# Minibinder variants against a Myxococcota carrier domain-containing protein

The target was a carrier domain-containing protein from Myxococcota.

Target sequence: MSDSDLREKLREIIAEVSEVDEIPDETPFKELGIDSMMAIEIVAEVERTFKLSIPEDELKKMTHFTAVYDLVKSKLAAAA

Starting binder sequence: SLLKRRRLEKLKRIIRILVKKALELLAAAGKSPEDEAAVHDIVDQIMEAIKNAEPGDDLGELYRFANAKANEILEILSQ

Folding the sequences together gives this model.
Amino acid sequence: MSDSDLREKLREIIAEVSEVDEIPDETPFKELGIDSMMAIEIVAEVERTFKLSIPEDELKKMTHFTAVYDLVKSKLAAAA
Amino acid sequence: SLLKRRRLEKLKRIIRILVKKALELLAAAGKSPEDEAAVHDIVDQIMEAIKNAEPGDDLGELYRFANAKANEILEILSQ
Repeated sequence: MSDSDLREKLREIIAEVSEVDEIPDETPFKELGIDSMMAIEIVAEVERTFKLSIPEDELKKMTHFTAVYDLVKSKLAAAA
Repeated sequence: SLLKRRRLEKLKRIIRILVKKALELLAAAGKSPEDEAAVHDIVDQIMEAIKNAEPGDDLGELYRFANAKANEILEILSQ
């Protein structure tokens, strides 16, 4: 999966769960109106989509899009 | 109404996703028995709320309740 394909898929997941039209790279999710229930739903869908496991110590760092992208990219590289 | 039933079932689905993820996070966290019991008690409260929910209920109130409980669980897990 290319970096641009990964970014596109992650934006799709986040936008669909949160019902936020555009997901900026650096805007904190809390400023977009993404609450704890939405955050957990996003993580669950990311885990299902990419066959990953995201524990709490990683989940709490997923505060904006770039953090999510970097985390998922790192986990996919480790699983390869 | 049919619309209210659909909205309730969607909310229950989201809440079940929350509960499943919360329990997975707890299992991975290595928390004390006291903290584990606290999270399970919160999960029980959430599950009881959705079991008793009716289409005519205030679904916004149910959502806010579940979100507040999610925050409590995440706080326990972050300590």

All structures and changes in binding described here were computed, and none was checked by experiment.

## Trial 1: Leu18→Val

Leu18→Val, in helix 1 of the binder, gave a far better predicted binder and became the baseline. The leucine had rested against target Ile40, whereas the valine touched both Ile40 and Met37. Since the shorter side chain gained a partner, it probably let the helix settle more comfortably onto this hydrophobic patch.

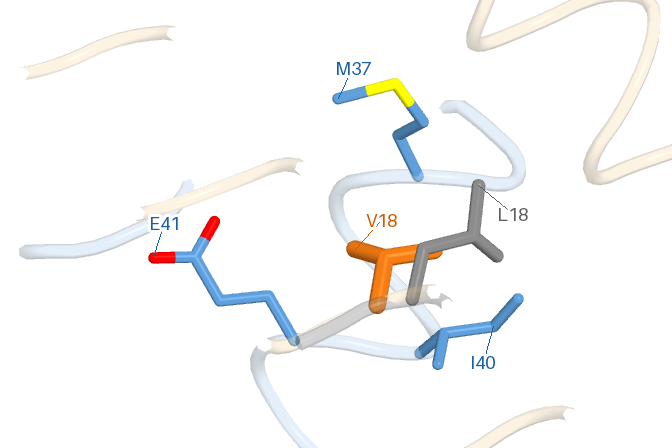
Leu18→Val beside target Met37, Ile40 and Glu41, with the old side chain in gray, the new one in orange and the target residues in blue. Dashes in these pictures mark polar contacts in a single prediction; the text follows the consensus of the predictions, so the two can differ.

## Trial 2: Asn67→Val

With Asn67→Val, in binder helix 3, predicted affinity fell, and the baseline was kept. The asparagine had lain against target Asp35 and Met37 while hydrogen bonding to the backbone of Ser36 and Met37. Valine preserved the packing, but its side chain has no polar group, and the missing hydrogen bonds were the likely cost.

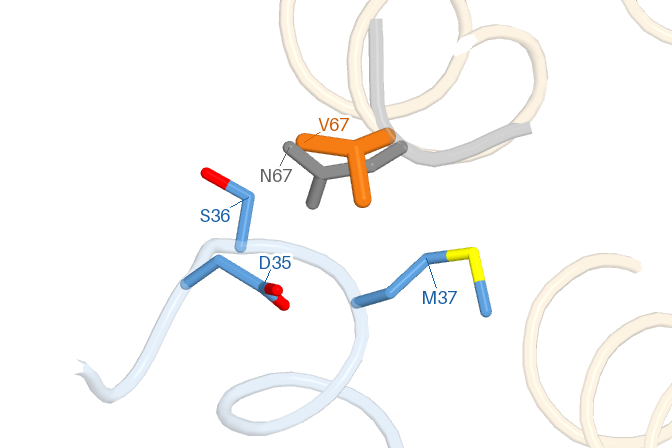
Asn67→Val with target Asp35, Ser36 and Met37.

## Trial 3: Val18→Phe

Val18→Phe came out far behind the baseline in the prediction. The ring still met target Met37 and Ile40, but the surrounding contacts shifted. Binder Ile17 replaced Ile14 against target Glu41, binder Ala70 met Met37, and binder Lys10 formed a salt bridge with target Glu19. Meanwhile, binder Lys21 stopped packing against target Glu47, and binder Asn67 lost its bond to the Ser36 backbone. This suggested an interface rearranging around a side chain too large for its space.

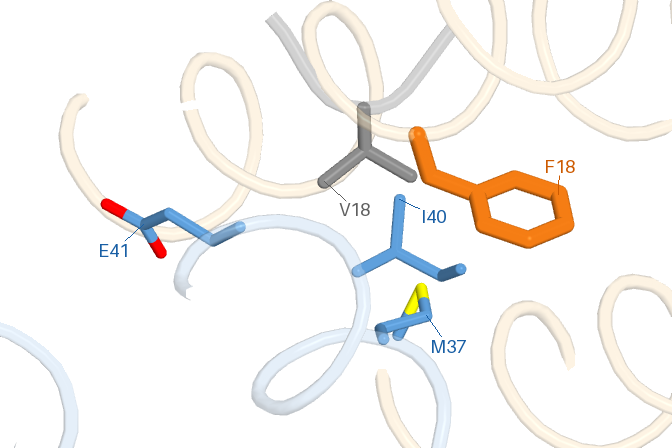
Val18→Phe next to target Met37, Ile40 and Glu41.

## Trial 4: Asn67→Lys

Predicted binding was much weaker with Asn67→Lys. The lysine stayed against target Asp35 and Met37 and formed a salt bridge with the aspartate, but the backbone hydrogen bonds disappeared. Binder Leu77 also parted from target Glu56. A charge pair was apparently a poor exchange for the asparagine's short, directional bonds.

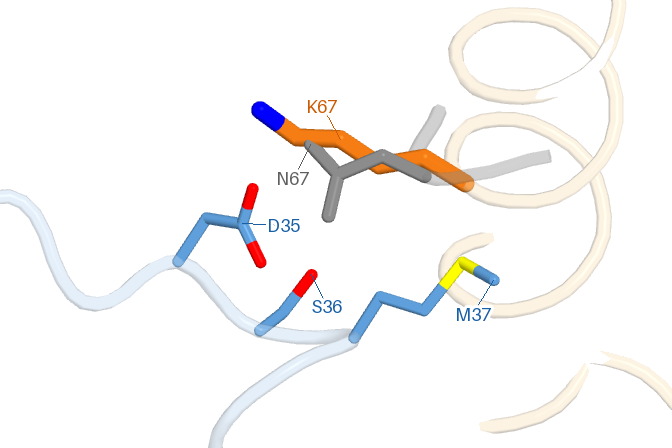
Asn67→Lys near target Asp35, Ser36 and Met37.

## Trial 5: Asn67→Arg

Asn67→Arg made a far poorer predicted binder. Like lysine, arginine kept the packing and paired with target Asp35 without bonding to the backbone. Elsewhere, binder Lys10 gained a salt bridge to target Glu19 and binder Ile17 touched target Glu41, but these additions did not seem to cover the loss.

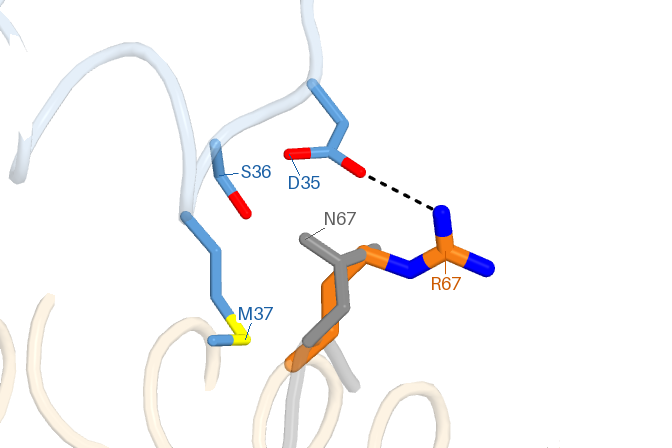
Asn67→Arg alongside target Asp35, Ser36 and Met37.

## Trial 6: Val18→Ile

Val18→Ile was predicted to be highly damaging, so valine stayed. Isoleucine touched the same target residues, Met37 and Ile40, and the contacts did not explain the result. A tight size limit was plausible, because leucine, phenylalanine and isoleucine are all larger than valine and all fared much worse.

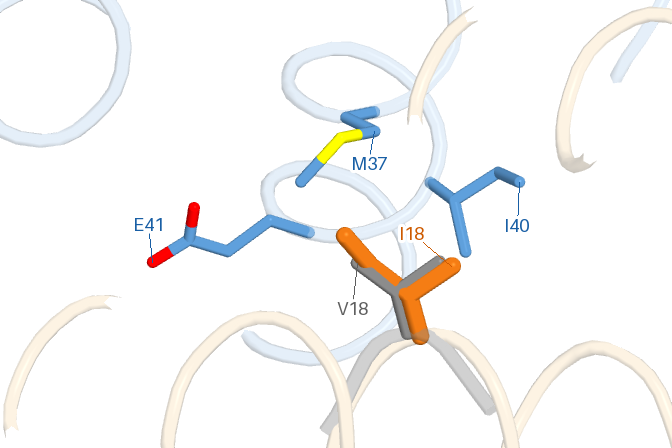
Val18→Ile with target Met37, Ile40 and Glu41.

## Trial 7: Leu74→Ser

Predicted affinity fell sharply with Leu74→Ser, in binder helix 3. The leucine had covered part of target Ile40. The variant could not be placed reliably on the target, so its contacts were unknown, but a small polar serine would be expected to leave that hydrophobic surface poorly buried.

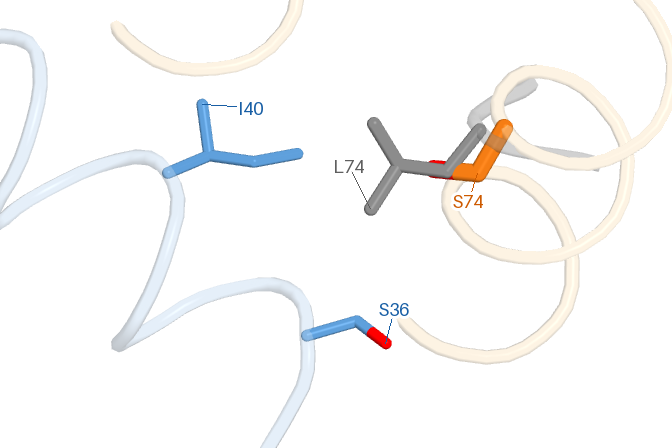
Leu74→Ser beside target Ser36 and Ile40.

## Trial 8: Asn67→His

The prediction put Asn67→His far behind the baseline. No dependable complex emerged to compare with the asparagine's hold on the backbone of target Ser36 and Met37. Histidine can form hydrogen bonds, but its bulkier ring may have presented the donor and acceptor in an unsuitable geometry.

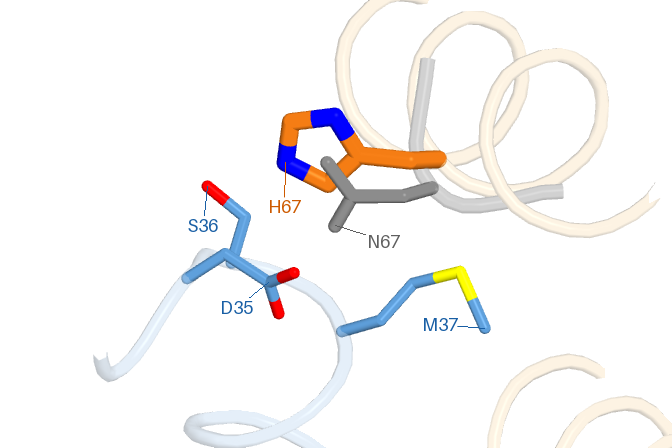
Asn67→His with target Asp35, Ser36 and Met37.

## Trial 9: Ala70→Lys

Ala70→Lys, in binder helix 3, made predicted binding much weaker. The alanine had only grazed target Ser36, Met37 and Ile40. Lysine packed against them and hydrogen bonded to Ser36, and the salt bridge from binder Lys10 to target Glu19 appeared. However, binder Asn67, a helical turn away, lost its backbone bonds and its contact with target Asp35. The long side chain probably crowded its neighbor out of position.

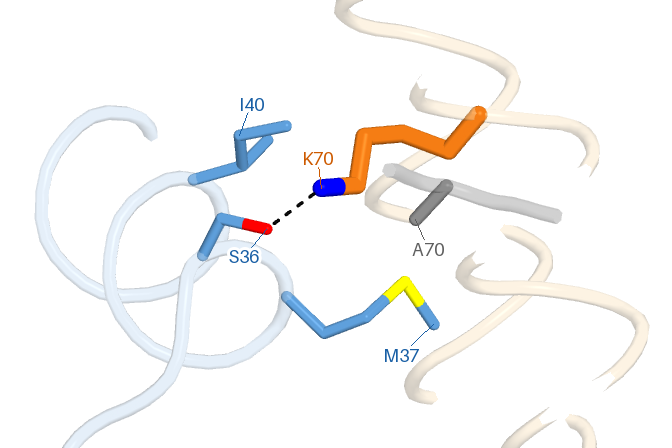
Ala70→Lys next to target Ser36, Met37 and Ile40.

## Trial 10: Glu24→Gln

Glu24→Gln, in binder helix 1, was predicted to be tolerated, with essentially no change, and the baseline kept its glutamate. That side chain had sat near the similarly charged target Glu47, which the neutral glutamine merely brushed. Any repulsion was presumably minor, perhaps because solvent screened it.

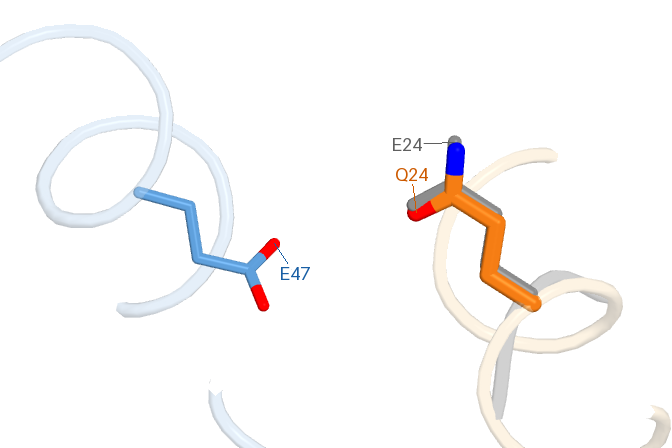
Glu24→Gln near target Glu47.

## Trial 11: Leu77→Lys

Leu77→Lys, toward the end of binder helix 3, produced a much poorer predicted binder. The leucine had leaned on target Glu56. Lysine might have paired with that glutamate, but it ended up near target Lys60 instead. Lost packing and the approach of like charges probably both contributed.

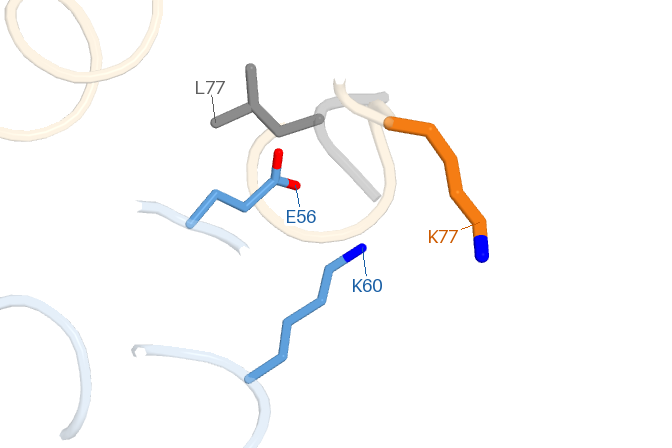
Leu77→Lys with target Glu56 and Lys60.

## Trial 12: Lys21→Arg

With Lys21→Arg, in binder helix 1, predicted affinity fell steeply. The lysine had packed against target Ile40 and Glu47, formed a salt bridge with Glu47 and hydrogen bonded to the Ile54 backbone. Arginine retained all of this and also reached target Ala44, so the contacts offered no explanation for the drop.

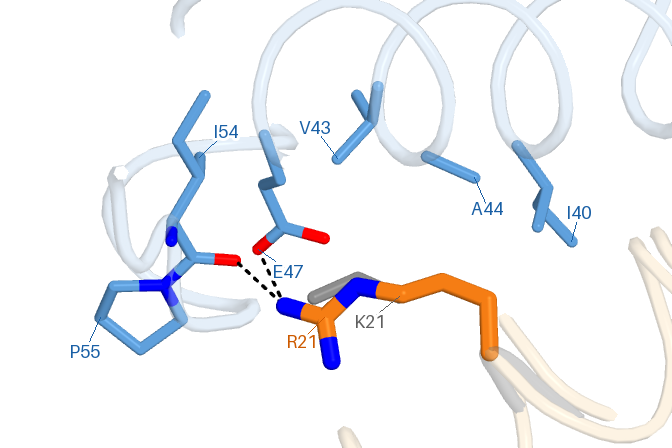
Lys21→Arg among target Ile40, Val43, Ala44, Glu47, Ile54 and Pro55.

## Trial 13: Asn67→Tyr

Asn67→Tyr was predicted to be severely damaging. The binder's position on the target became uncertain, leaving no new contacts to interpret. A large aromatic ring was unlikely to fit where the asparagine had approached the backbone of target Ser36 and Met37.

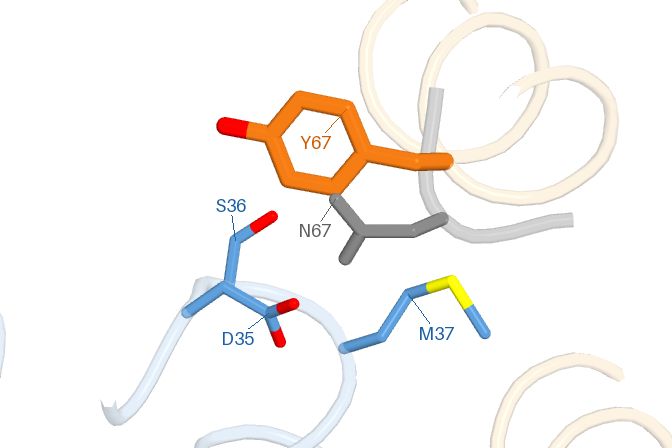
Asn67→Tyr beside target Asp35, Ser36 and Met37.

## Trial 14: Leu25→Gln

Leu25→Gln, in binder helix 1, came out far behind in the prediction. The leucine had lain across Pro55 and Glu56 of the target, while the glutamine variant had no reliable binding mode. The side chains are similar in size, which pointed to the loss of hydrophobic character as the likely cause.

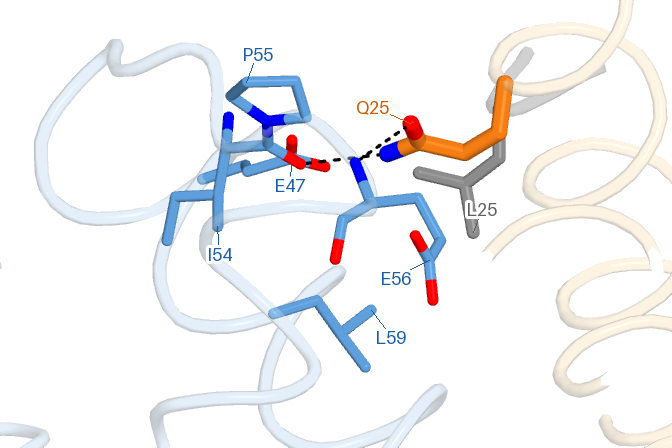
Leu25→Gln with target Glu47, Ile54, Pro55, Glu56 and Leu59.

## Trial 15: Ile14→Val

Predicted binding was about unchanged by Ile14→Val, in binder helix 1, and isoleucine was retained. Either side chain rested against target Glu41, so the extra carbon of isoleucine appeared to matter little here, in contrast to position 18.

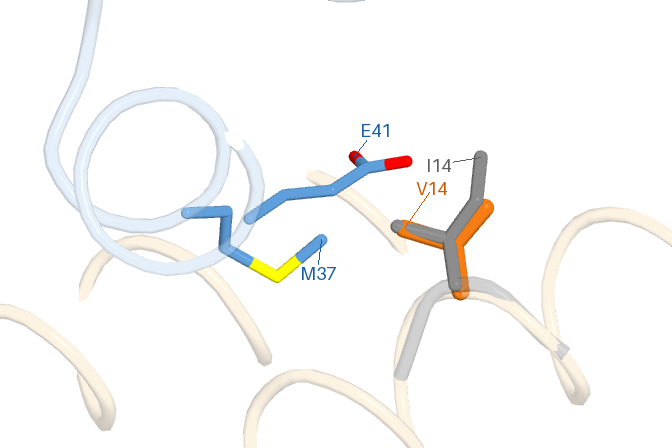
Ile14→Val near target Met37 and Glu41.

## Trial 16: Ala22→Leu

Predicted affinity rose with Ala22→Leu, in binder helix 1, and this mutation joined Val18 in the baseline. The alanine had made no consistent contact with the target, whereas leucine reached target Ile40. Burying more of that residue seemed to outweigh the loss of contact between binder Leu77 and target Glu56.

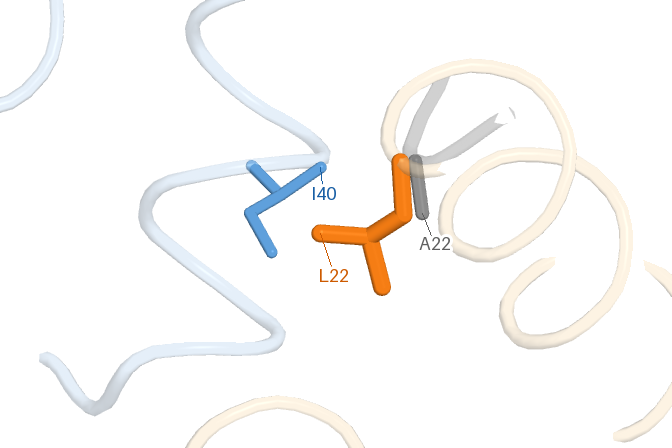
Ala22→Leu beside target Ile40.

## Trial 17: Asn67→His

Asn67→His, now on the baseline carrying Leu22, gave a poorer predicted binder and was not kept. The deficit was smaller than before, and this time the complex could be interpreted. Histidine packed against target Asp35, Ser36 and Met37 but lacked the asparagine's backbone hydrogen bonds. A new salt bridge between binder Lys10 and target Glu19 apparently did not compensate.

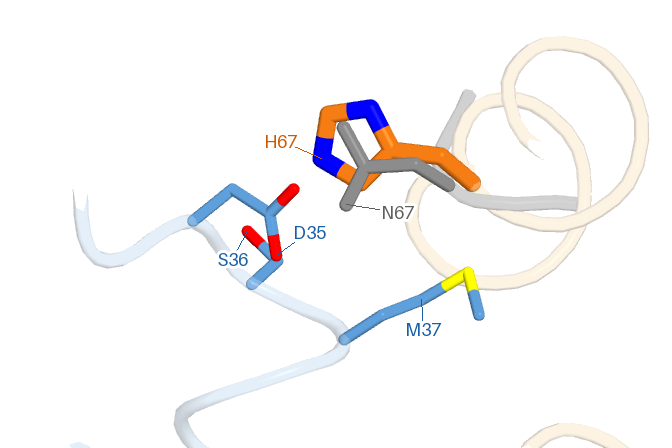
Asn67→His alongside target Asp35, Ser36 and Met37.

## Trial 18: Leu25→Trp

Leu25→Trp was predicted to be advantageous and was carried into the baseline. Tryptophan kept the leucine's contacts with target Pro55 and Glu56 and extended to Ile40, Val43 and Leu59. It also hydrogen bonded to the target Ile54 backbone, while binder Lys21 lost its own bond there. Elsewhere, binder Leu74 reached target Leu59, binder Leu77 returned to target Glu56, and binder Lys10 paired with target Glu19.

The indole probably suited this site because it combines a broad nonpolar face with a hydrogen bond donor. Glutamine had offered a donor without that surface.

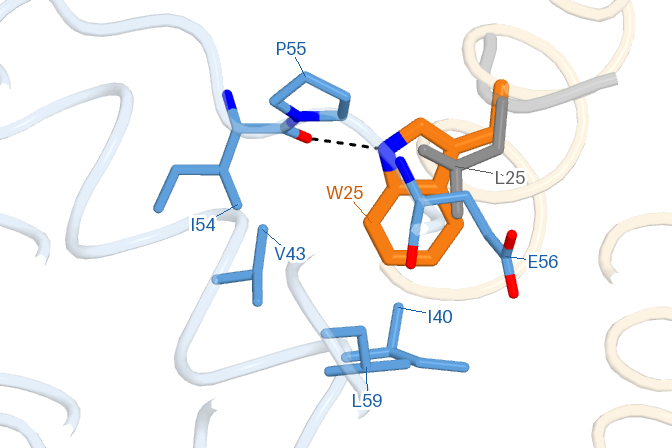
Leu25→Trp among target Ile40, Val43, Ile54, Pro55, Glu56 and Leu59.

## Trial 19: Leu22→Arg

Leu22→Arg left predicted binding far weaker, and leucine remained. The leucine had sat against target Ile40, but no trustworthy arrangement emerged for the variant. Bringing a long, charged side chain onto that hydrophobic patch was probably costly.

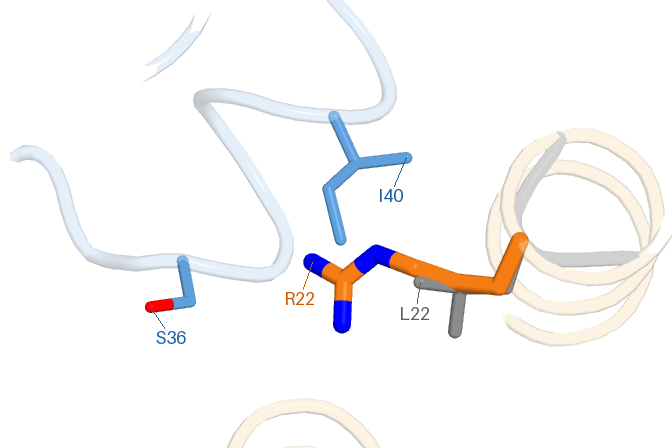
Leu22→Arg, laid onto the earlier design's pose, with target Ser36 and Ile40.

## The design with Leu18→Val + Ala22→Leu + Leu25→Trp

The best design of the series carried Leu18→Val + Ala22→Leu + Leu25→Trp. It was a far better predicted binder than the start, and its interface was modelled with confidence.

Final binder sequence: SLLKRRRLEKLKRIIRIVVKKLLEWLAAAGKSPEDEAAVHDIVDQIMEAIKNAEPGDDLGELYRFANAKANEILEILSQ

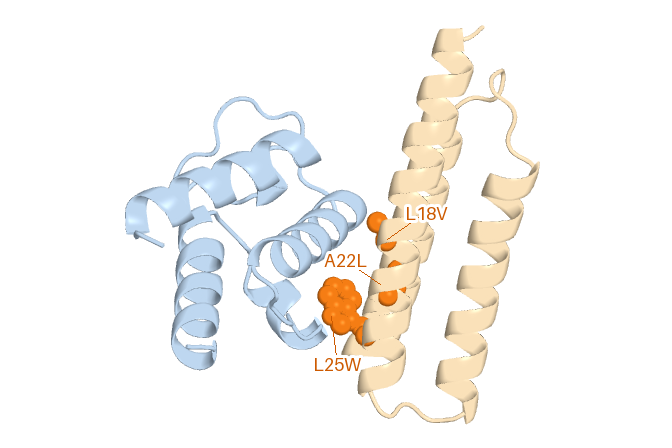
The whole final complex, with the target in pale blue, the binder in pale orange and the side chains that differ from the start as orange spheres.

## What this target wants from a binder

The predictions favored closely fitted hydrophobic coverage of target Met37 and Ile40, extending toward Val43, Pro55 and Leu59. On binder helix 1, this meant a compact valine at 18, leucine at 22 and tryptophan at 25, whose indole also bonded to the target backbone. On helix 3, it meant leucine at 74, with another at 77 against target Glu56.

Among the binder's polar residues, Asn67 was preferred to every replacement tried, probably for its bonds to the backbone of target Ser36 and Met37, and a small Ala70 appeared to leave it room. Lysine was favored over arginine at 21, opposite target Glu47. Binder Tyr63 and Asn71 hydrogen bonded to target Asp35 and Ser36, respectively, although their importance was not tested. Binder positions 14 and 24 tolerated conservative mutations.

The predictions disfavored side chains larger than valine at 18 and the polar or charged replacements tried at 22, 25, 70, 74 and 77. New salt bridges and extra packing did not rescue any variant that gave up the backbone hydrogen bonds of Asn67.